# Designing a nanobody against a TACK group ferredoxin

The target was a ferredoxin from the TACK group: MAISVDIKACSGCGTCELVCALKHFGVHNPRKSAIRIMPPTSDRPWNVPVVCRQCAKPKCAEECPVNAIYKAEGGVVLVDQESCIGCRACAEACPFGAIFFHPEVLSPIKCDLCGGEPECVKWCPTGALSLKNPLALGDEARQRTARAMTGVLR

The starting nanobody, numbered sequentially along its chain rather than by an antibody scheme, was: QVQLVESGGGLVQAGGSLRLSCAASGSFKDIKSMGWYRQAPGKQRELVAVIRNNGSTYYADSVEGRSTISSDNAKNTVYLQLSSLKPEDTAVYYCNALVELPEYPGYHRYYWGQGTQVTVSS

Computed backbone of the complex, before any changes:
Amino acid sequence: MAISVDIKACSGCGTCELVCALKHFGVHNPRKSAIRIMPPTSDRPWNVPVVCRQCAKPKCAEECPVNAIYKAEGGVVLVDQESCIGCRACAEACPFGAIFFHPEVLSPIKCDLCGGEPECVKWCPTGALSLKNPLALGDEARQRTARAMTGVLR
Amino acid sequence: QVQLVESGGGLVQAGGSLRLSCAASGSFKDIKSMGWYRQAPGKQRELVAVIRNNGSTYYADSVEGRSTISSDNAKNTVYLQLSSLKPEDTAVYYCNALVELPEYPGYHRYYWGQGTQVTVSS
Repeated sequence: MAISVDIKACSGCGTCELVCALKHFGVHNPRKSAIRIMPPTSDRPWNVPVVCRQCAKPKCAEECPVNAIYKAEGGVVLVDQESCIGCRACAEACPFGAIFFHPEVLSPIKCDLCGGEPECVKWCPTGALSLKNPLALGDEARQRTARAMTGVLR
Repeated sequence: QVQLVESGGGLVQAGGSLRLSCAASGSFKDIKSMGWYRQAPGKQRELVAVIRNNGSTYYADSVEGRSTISSDNAKNTVYLQLSSLKPEDTAVYYCNALVELPEYPGYHRYYWGQGTQVTVSS
């Protein structure tokens, strides 16, 4: 399971950042959020929610020198906070920049899906965020393509 | 299911040495890493050393230069040699392992031992 992002639907409101920080740290500080909205630039004129993609072969786990980061049952990538040494190797290893640090927090701030009921999905006003199985998303796209081809042949 | 059993703790004089052992038993496909942690009264559990299945090791600054972690893969056992022991090393020492179970290939789970007491007298 992973947070699916529909960039076209994202308004950039930042609600996801606030509820994520509230859930995990009890504060409305977006700098303590595991999901971050990258605002538009001249070269990229849309909002981009950046959040852990729950990779099948997570680079952050591979580069953790103490194996504090691992892939658990159900495919969620977790950080064992008691094992973490604060070295930041995981943030450097993530190809999506989806692992964050805050001066007041010793361990990495990374999406853990809120135990299967993500607050960012619940409170997203436009439906830009959803909880989906990455394998099912790929299969749905393949089935859509197959249905379109079936219609052509009929 | 996996069990970790620590041994080798006890009372030792300051400046002395101890060798801790942790044996893993049960049903597992692979052990990705084994590590040693310690918890002194009133303090949070902290890392001491980790050895990964690729042979790489990591040591906390507090024990670097006076500790060695090693493994015997044939026995699924990890060892921690501590030397130049100080009263500040007094703690319960816990072993952990990050394990791949045969029922869940590609996925991992942490297991922890029950701990062994190390007491360093001045």

Every structure and outcome here was computed by a predictive model, and no binding was measured.

## The hydrophobic patch and the neighboring loops

We began by changing the nanobody's tyrosine 58 to phenylalanine, which was predicted to be harmless, though no improvement. In CDR2, Tyr58 had rested against the target's Val66 and Ile85. Phenylalanine kept those contacts and also touched the target's Pro65, so the hydroxyl seemed dispensable on this nonpolar patch. The starting design remained the incumbent, the best so far and the basis for the next variant.

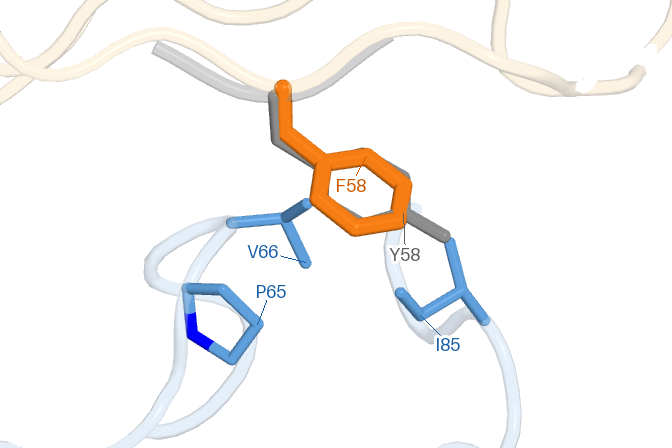
Tyrosine 58 to phenylalanine beside the target's Pro65, Val66 and Ile85, with the old side chain gray, the new one orange and target residues blue. Dashes in these pictures mark polar contacts in a single prediction; the text follows the consensus of the predictions, so the two can differ.

The next variant combined lysine 32 to serine, serine 33 to alanine and arginine 109 to tyrosine, and it came out far behind in the prediction. In CDR1, Lys32 had only grazed the target's Asn67, while Ser33 hydrogen-bonded to it. In CDR3, Arg109 had formed a salt bridge with the target's Glu73. Alanine lacks the hydroxyl and tyrosine the charge for those interactions, but the model could not place this variant reliably, and no single mutation could be blamed.

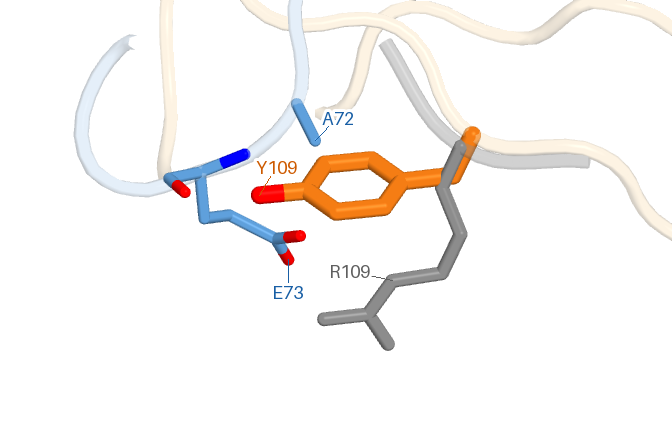
Arginine 109 to tyrosine, overlaid on the earlier pose near the target's Ala72 and Glu73.

With tyrosine 58 to serine alone, predicted affinity fell sharply. No dependable binding arrangement emerged. Serine is small and polar, and probably could not cover the target's Val66 and Ile85 as either aromatic ring had.

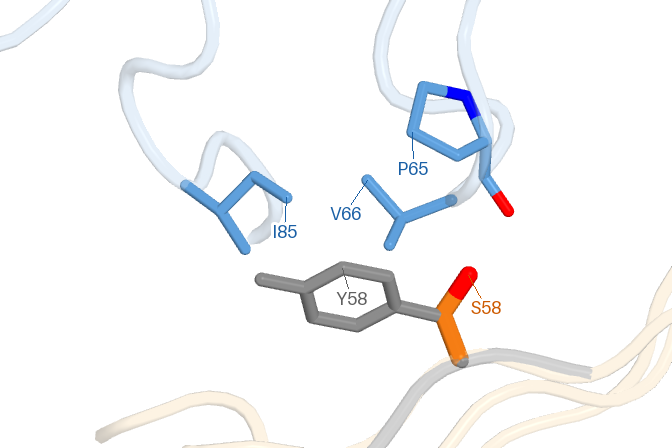
Tyrosine 58 to serine, overlaid on the earlier pose by the target's Pro65, Val66 and Ile85.

Tyrosine 58 to arginine also brought a large predicted loss. Again the placement was uncertain. Arginine has plenty of reach, so size alone seemed insufficient: a flexible, charged side chain was probably a poor substitute for a flat ring on this hydrophobic surface.

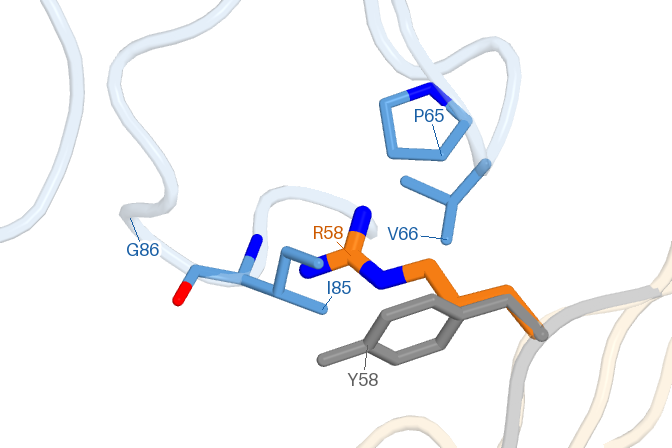
Tyrosine 58 to arginine, overlaid on the earlier pose by the target's Pro65, Val66, Ile85 and Gly86.

## CDR3 and the polar contacts around Asn67 and Glu73

A variant carrying tyrosine 107 to glutamate and tyrosine 110 to asparagine was predicted to bind much more weakly. The nanobody's Tyr107 had lain along the target's Lys71, Ala72, Glu73 and Gly75. Its Tyr110 had leaned on the target's Tyr70 and Asp80 and hydrogen-bonded to the backbone of Asn67. The new complex was too uncertain to interpret, but two broad surfaces had been removed, and the glutamate may have been repelled by Glu73.

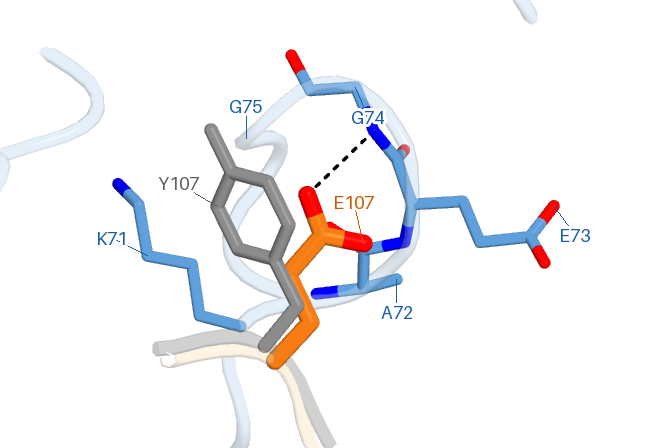
Tyrosine 107 to glutamate beside the target stretch from Lys71 to Gly75.

Together, serine 33 to phenylalanine, tyrosine 104 to leucine and tyrosine 107 to arginine were predicted to be very harmful. The model found no convincing way to dock the variant. Phenylalanine could not reproduce Ser33's hydrogen bond to the target's Asn67, and the other mutations removed rings that had touched the target's Glu73. Any of the three might have been responsible.

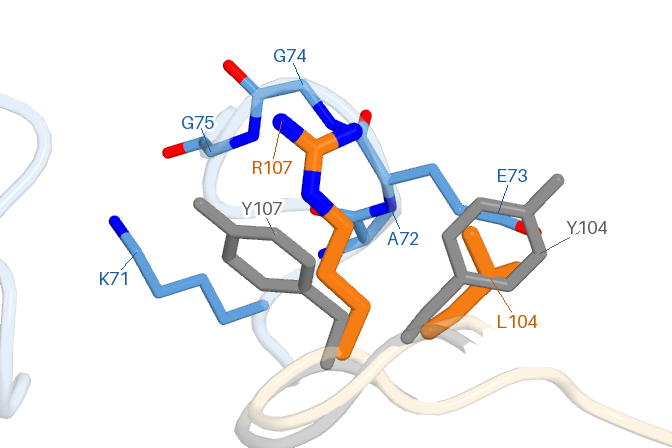
Tyrosine 107 to arginine and tyrosine 104 to leucine, overlaid on the earlier pose along the target's Lys71 to Gly75.

We then came to arginine 52 to lysine, tyrosine 107 to histidine and histidine 108 to tyrosine, which together came out ahead in the prediction. In CDR2, Lys52 kept the arginine's hydrogen bonds to the target's Asn67 and the backbone of Cys64, along with its contact with Pro65, but lost the bond to the Glu62 backbone. His107 still covered the target's Lys71 through Glu73, though no longer Gly75. Tyr108, like the histidine before it, sat against the target's Tyr70 and paired its backbone with that of Lys71.

Elsewhere, the nanobody's Leu47 and Tyr110 gained contacts with the target's Val66, and its Tyr37 switched its hydrogen bond to the backbone of the target's Ser83. The interface may have settled slightly differently, although the contacts offered no clear explanation for the gain. All three mutations entered the new incumbent.

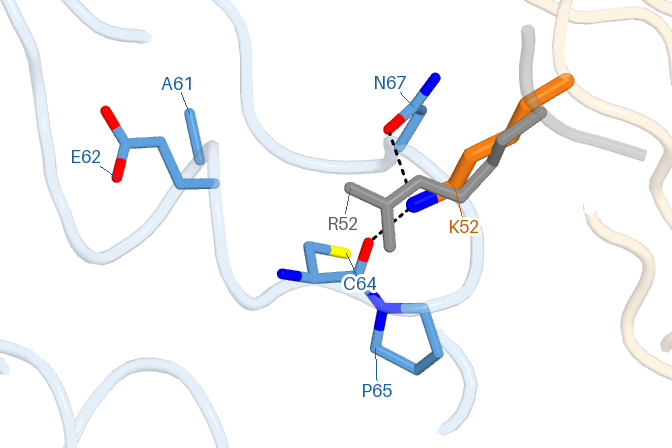
Arginine 52 to lysine among the target's Ala61, Glu62, Cys64, Pro65 and Asn67.

Predicted affinity rose again with lysine 32 to serine plus tyrosine 104 to lysine. Where the nanobody's Lys32 had scarcely reached the target's Asn67, serine made a hydrogen bond. Lys104 preserved the tyrosine's contact with the target's Glu73 and added a hydrogen bond to its backbone, bringing a positive charge near an acidic residue. Either change could have helped, and both were carried forward. Ser32 had also appeared in an earlier losing variant, which now cast more suspicion on the mutations that had accompanied it.

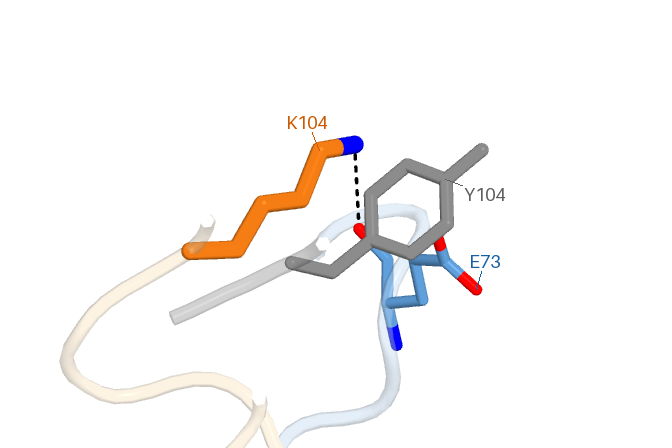
Tyrosine 104 to lysine next to the target's Glu73.

## Nonpolar contacts and the interface rim

Valine 50 to isoleucine left predicted affinity about level. Both versions of this CDR2 residue nestled against the target's Val66. The extra carbon apparently fitted but found no new partner, and the incumbent kept its valine.

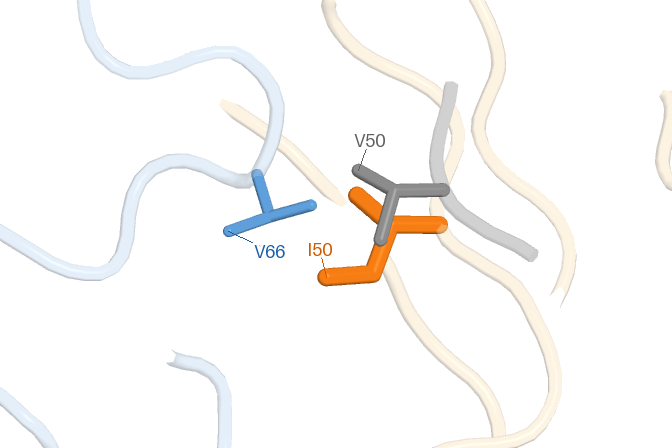
Valine 50 to isoleucine against the target's Val66.

The combination of asparagine 96 to aspartate, glycine 106 to proline and tyrosine 110 to tryptophan fell far behind in the prediction. The nanobody's Asn96 and Gly106 had only brushed the target's Ser83 and Lys71, respectively, whereas Tyr110 had been closely engaged. With no trustworthy model of the new complex, we could only speculate. Aspartate added negative charge near an acidic region, proline may have bent CDR3, and tryptophan may have fitted poorly beside the target's Tyr70 and Asp80.

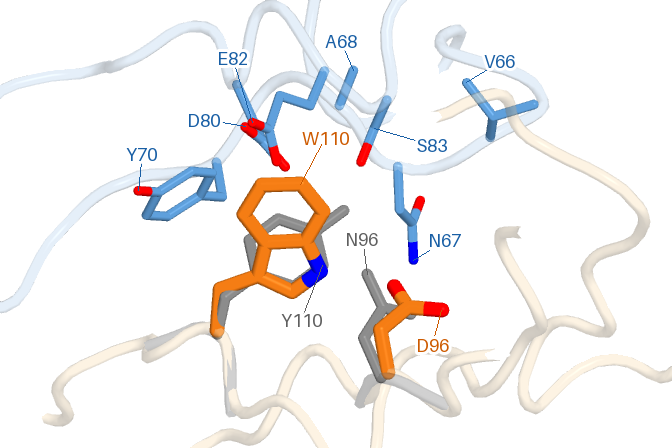
Tyrosine 110 to tryptophan and asparagine 96 to aspartate, overlaid on the earlier pose near the target's Asn67, Tyr70, Asp80 and Ser83.

Pairing serine 33 to arginine with leucine 101 to glycine produced a steep predicted loss. This variant also lacked a well-defined placement. Arginine may have crowded the spot where Ser33 bonded to the target's Asn67, while glycine removed the side chain that had touched the target's Glu73 and may have loosened CDR3.

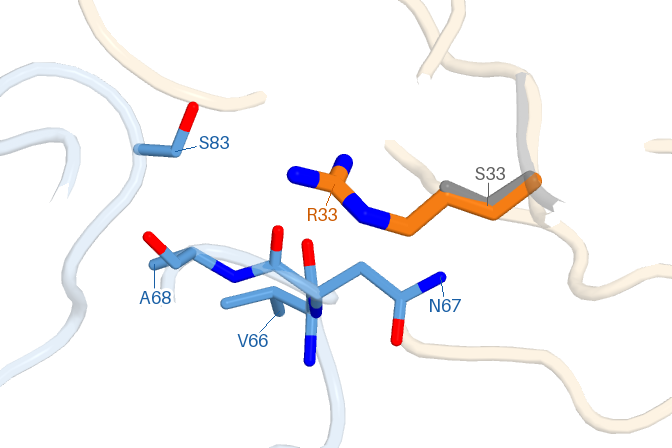
Serine 33 to arginine, overlaid on the earlier pose near the target's Val66, Asn67, Ala68 and Ser83.

Leucine 98 to valine, lysine 104 to leucine and tyrosine 110 to phenylalanine were jointly predicted to be very harmful. Each looked modest, yet the model could no longer seat the nanobody with confidence. Valine shortened a CDR3 side chain that had contacted the target's Asn67 and Tyr70. The other two mutations removed polar groups from residues that had hydrogen-bonded to the target's backbone at Glu73 and Asn67. Their effects could not be separated.

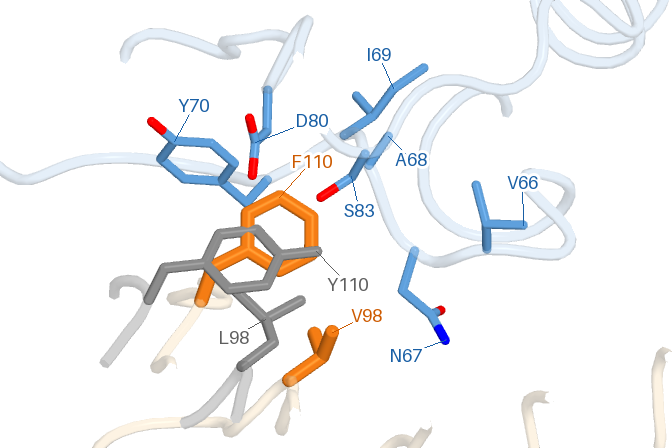
Tyrosine 110 to phenylalanine and leucine 98 to valine near the target's Asn67, Tyr70 and Asp80.

Histidine 107 to tyrosine with tyrosine 108 to histidine restored the original pair, and the variant was predicted to bind more weakly. Tyr107 regained the target's Gly75 but lost Ala72, while His108 kept the contacts with the target's Tyr70 and Lys71. Farther away, the nanobody's Ser32 and Lys104 lost their hydrogen bonds to the target's Asn67 and Glu73. This suggested that the incumbent's His107 and Tyr108, as a pair, helped position other residues.

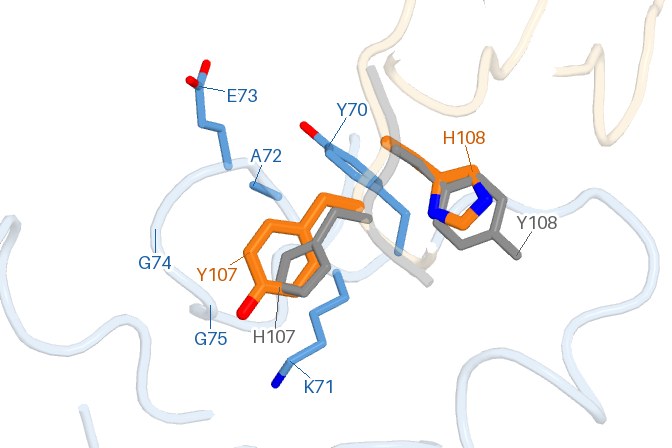
Histidine 107 to tyrosine and tyrosine 108 to histidine along the target's Tyr70 to Gly75.

When valine 50 to tryptophan was combined with lysine 52 to glutamine and histidine 107 to aspartate, predicted affinity dropped heavily. No reliable arrangement was found, leaving several possible causes. Tryptophan may have been too bulky against the target's Val66. Glutamine may have missed the Cys64 backbone that Lys52 had reached, and aspartate placed a negative charge where His107 had touched the target's Glu73.

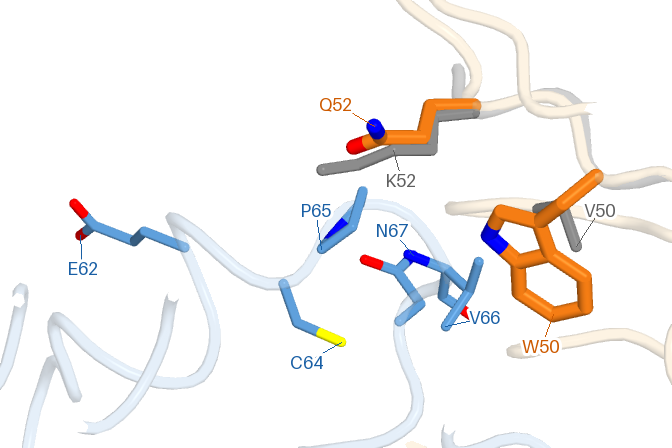
Lysine 52 to glutamine and valine 50 to tryptophan, overlaid on the earlier pose by the target's Glu62 and Cys64 to Asn67.

## Charged side chains around the interface

Serine 32 to arginine, on its own, came out behind in the prediction. The arginine reached the backbone of the target's Ala61 and still touched Asn67, but gave up serine's hydrogen bond to Asn67. The exchange was apparently a poor one, consistent with the original long lysine having made little contact here.

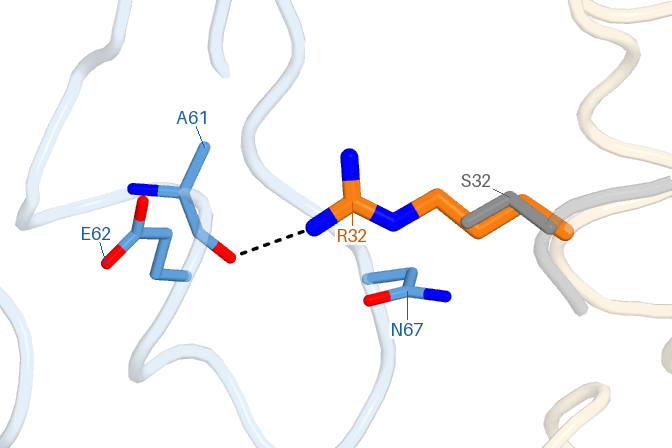
Serine 32 to arginine near the target's Ala61, Glu62 and Asn67.

Tyrosine 110 to arginine gave a predicted gain. Arginine retained the hydrogen bond to the target's Asn67 backbone and the contacts with Tyr70 and Asp80, then added a salt bridge to Asp80. The nanobody's Tyr108 also gained a backbone hydrogen bond with the target's Glu73. Because this mutation came alone, the credit belonged to it, probably for keeping tyrosine's reach and hydrogen bonding while complementing a negative charge. This variant became the incumbent.

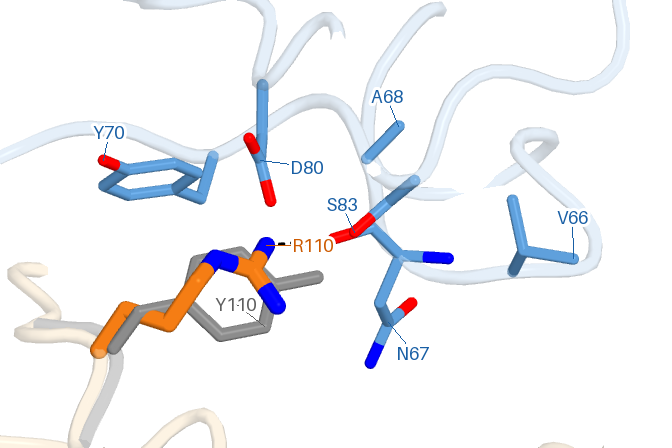
Tyrosine 110 to arginine among the target's Asn67, Tyr70, Asp80 and Ser83.

Lysine 104 to arginine together with arginine 109 to lysine was essentially neutral in the prediction. Arg104 kept the hydrogen bond to the target's Glu73 backbone but no longer pressed against that residue. Lys109 lost the salt bridge and hardly reached Glu73. That bridge thus seemed dispensable in this setting, perhaps because both positions stayed positive. Neither mutation was kept.

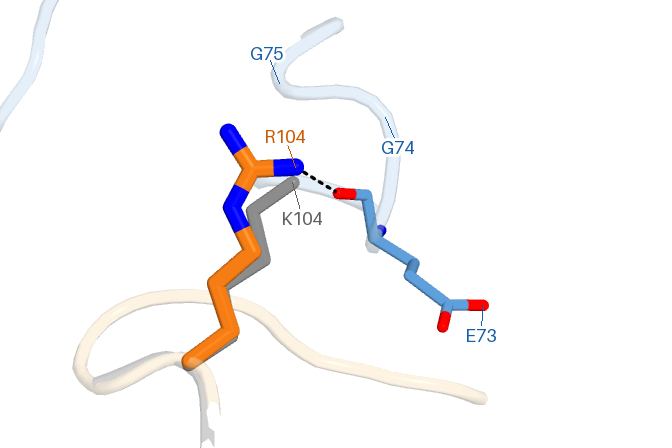
Lysine 104 to arginine beside the target's Glu73, Gly74 and Gly75.

The variant with tyrosine 58 to lysine and leucine 101 to arginine was predicted to bind far more weakly. Arg101 turned a simple contact with the target's Glu73 into a salt bridge. Lys58, however, touched the target's Pro65 and Val66 while losing Ile85, which the nanobody's Leu47 picked up. The nanobody also lost Tyr37's hydrogen bond to the target's Ser83, along with Lys104's packing and Tyr108's backbone bond at Glu73. Earlier results made the missing ring at 58 the likelier cause, though Arg101 was never tested alone.

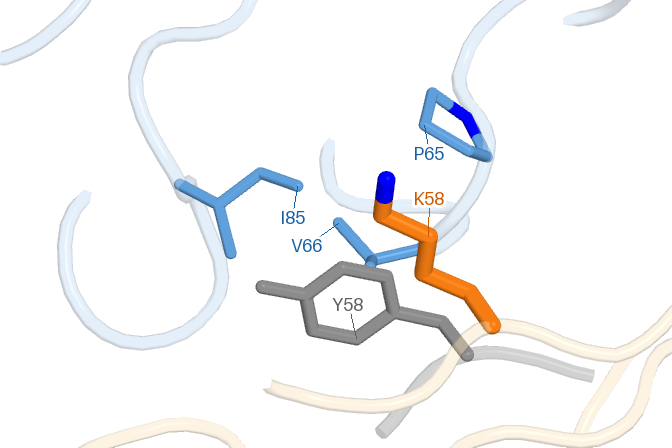
Tyrosine 58 to lysine by the target's Pro65, Val66 and Ile85.

## The whole interface

The best design overall was the incumbent established by tyrosine 110 to arginine. It also carried Ser32, Lys52, Lys104, His107 and Tyr108. It came out far ahead of the start in the prediction, with a confidently modelled interface.

Its sequence was: QVQLVESGGGLVQAGGSLRLSCAASGSFKDISSMGWYRQAPGKQRELVAVIKNNGSTYYADSVEGRSTISSDNAKNTVYLQLSSLKPEDTAVYYCNALVELPEKPGHYRRYWGQGTQVTVSS

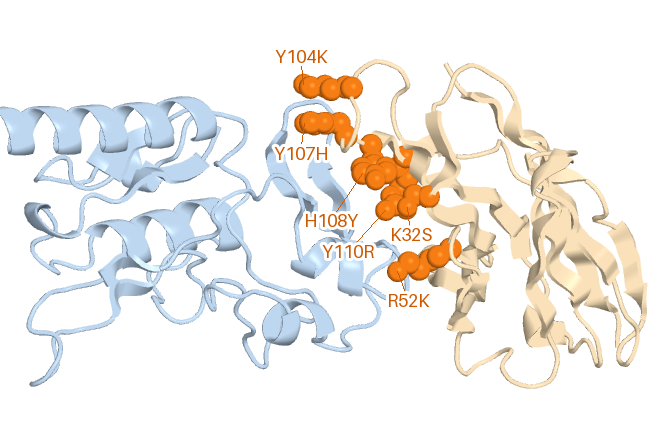
The final complex, with the target pale blue, the nanobody pale orange and side chains that differ from the start as orange spheres.

So what did this target want? Over its Val66 and Ile85, the predictions favored an aromatic ring at nanobody position 58, with valine or isoleucine at 50 and Leu47 alongside. Around the target's Asn67, they favored small hydrogen-bonding serines at 32 and 33, with Lys52 reaching the Cys64 backbone. Framework residues Tyr37 and Arg45 met the target's Ser83 and Glu82, although neither was varied.

In CDR3, the favored arrangement placed Leu98 and Tyr108 against the target's Tyr70, and His107 along Lys71 to Glu73. Leu101 and positive side chains at 104 and 109 surrounded Glu73, and Arg110 paired with Asp80.

The predictions argued most directly against serine or arginine at nanobody position 58, arginine at 32, and restoring the original pair at 107 and 108. Replacing Ser33, adding acidic residues to CDR3 and putting tryptophan at 50 or 110 also looked risky, but only on the evidence of combined mutations. Positive charge was favored where it met an acidic partner while preserving the contacts already in place.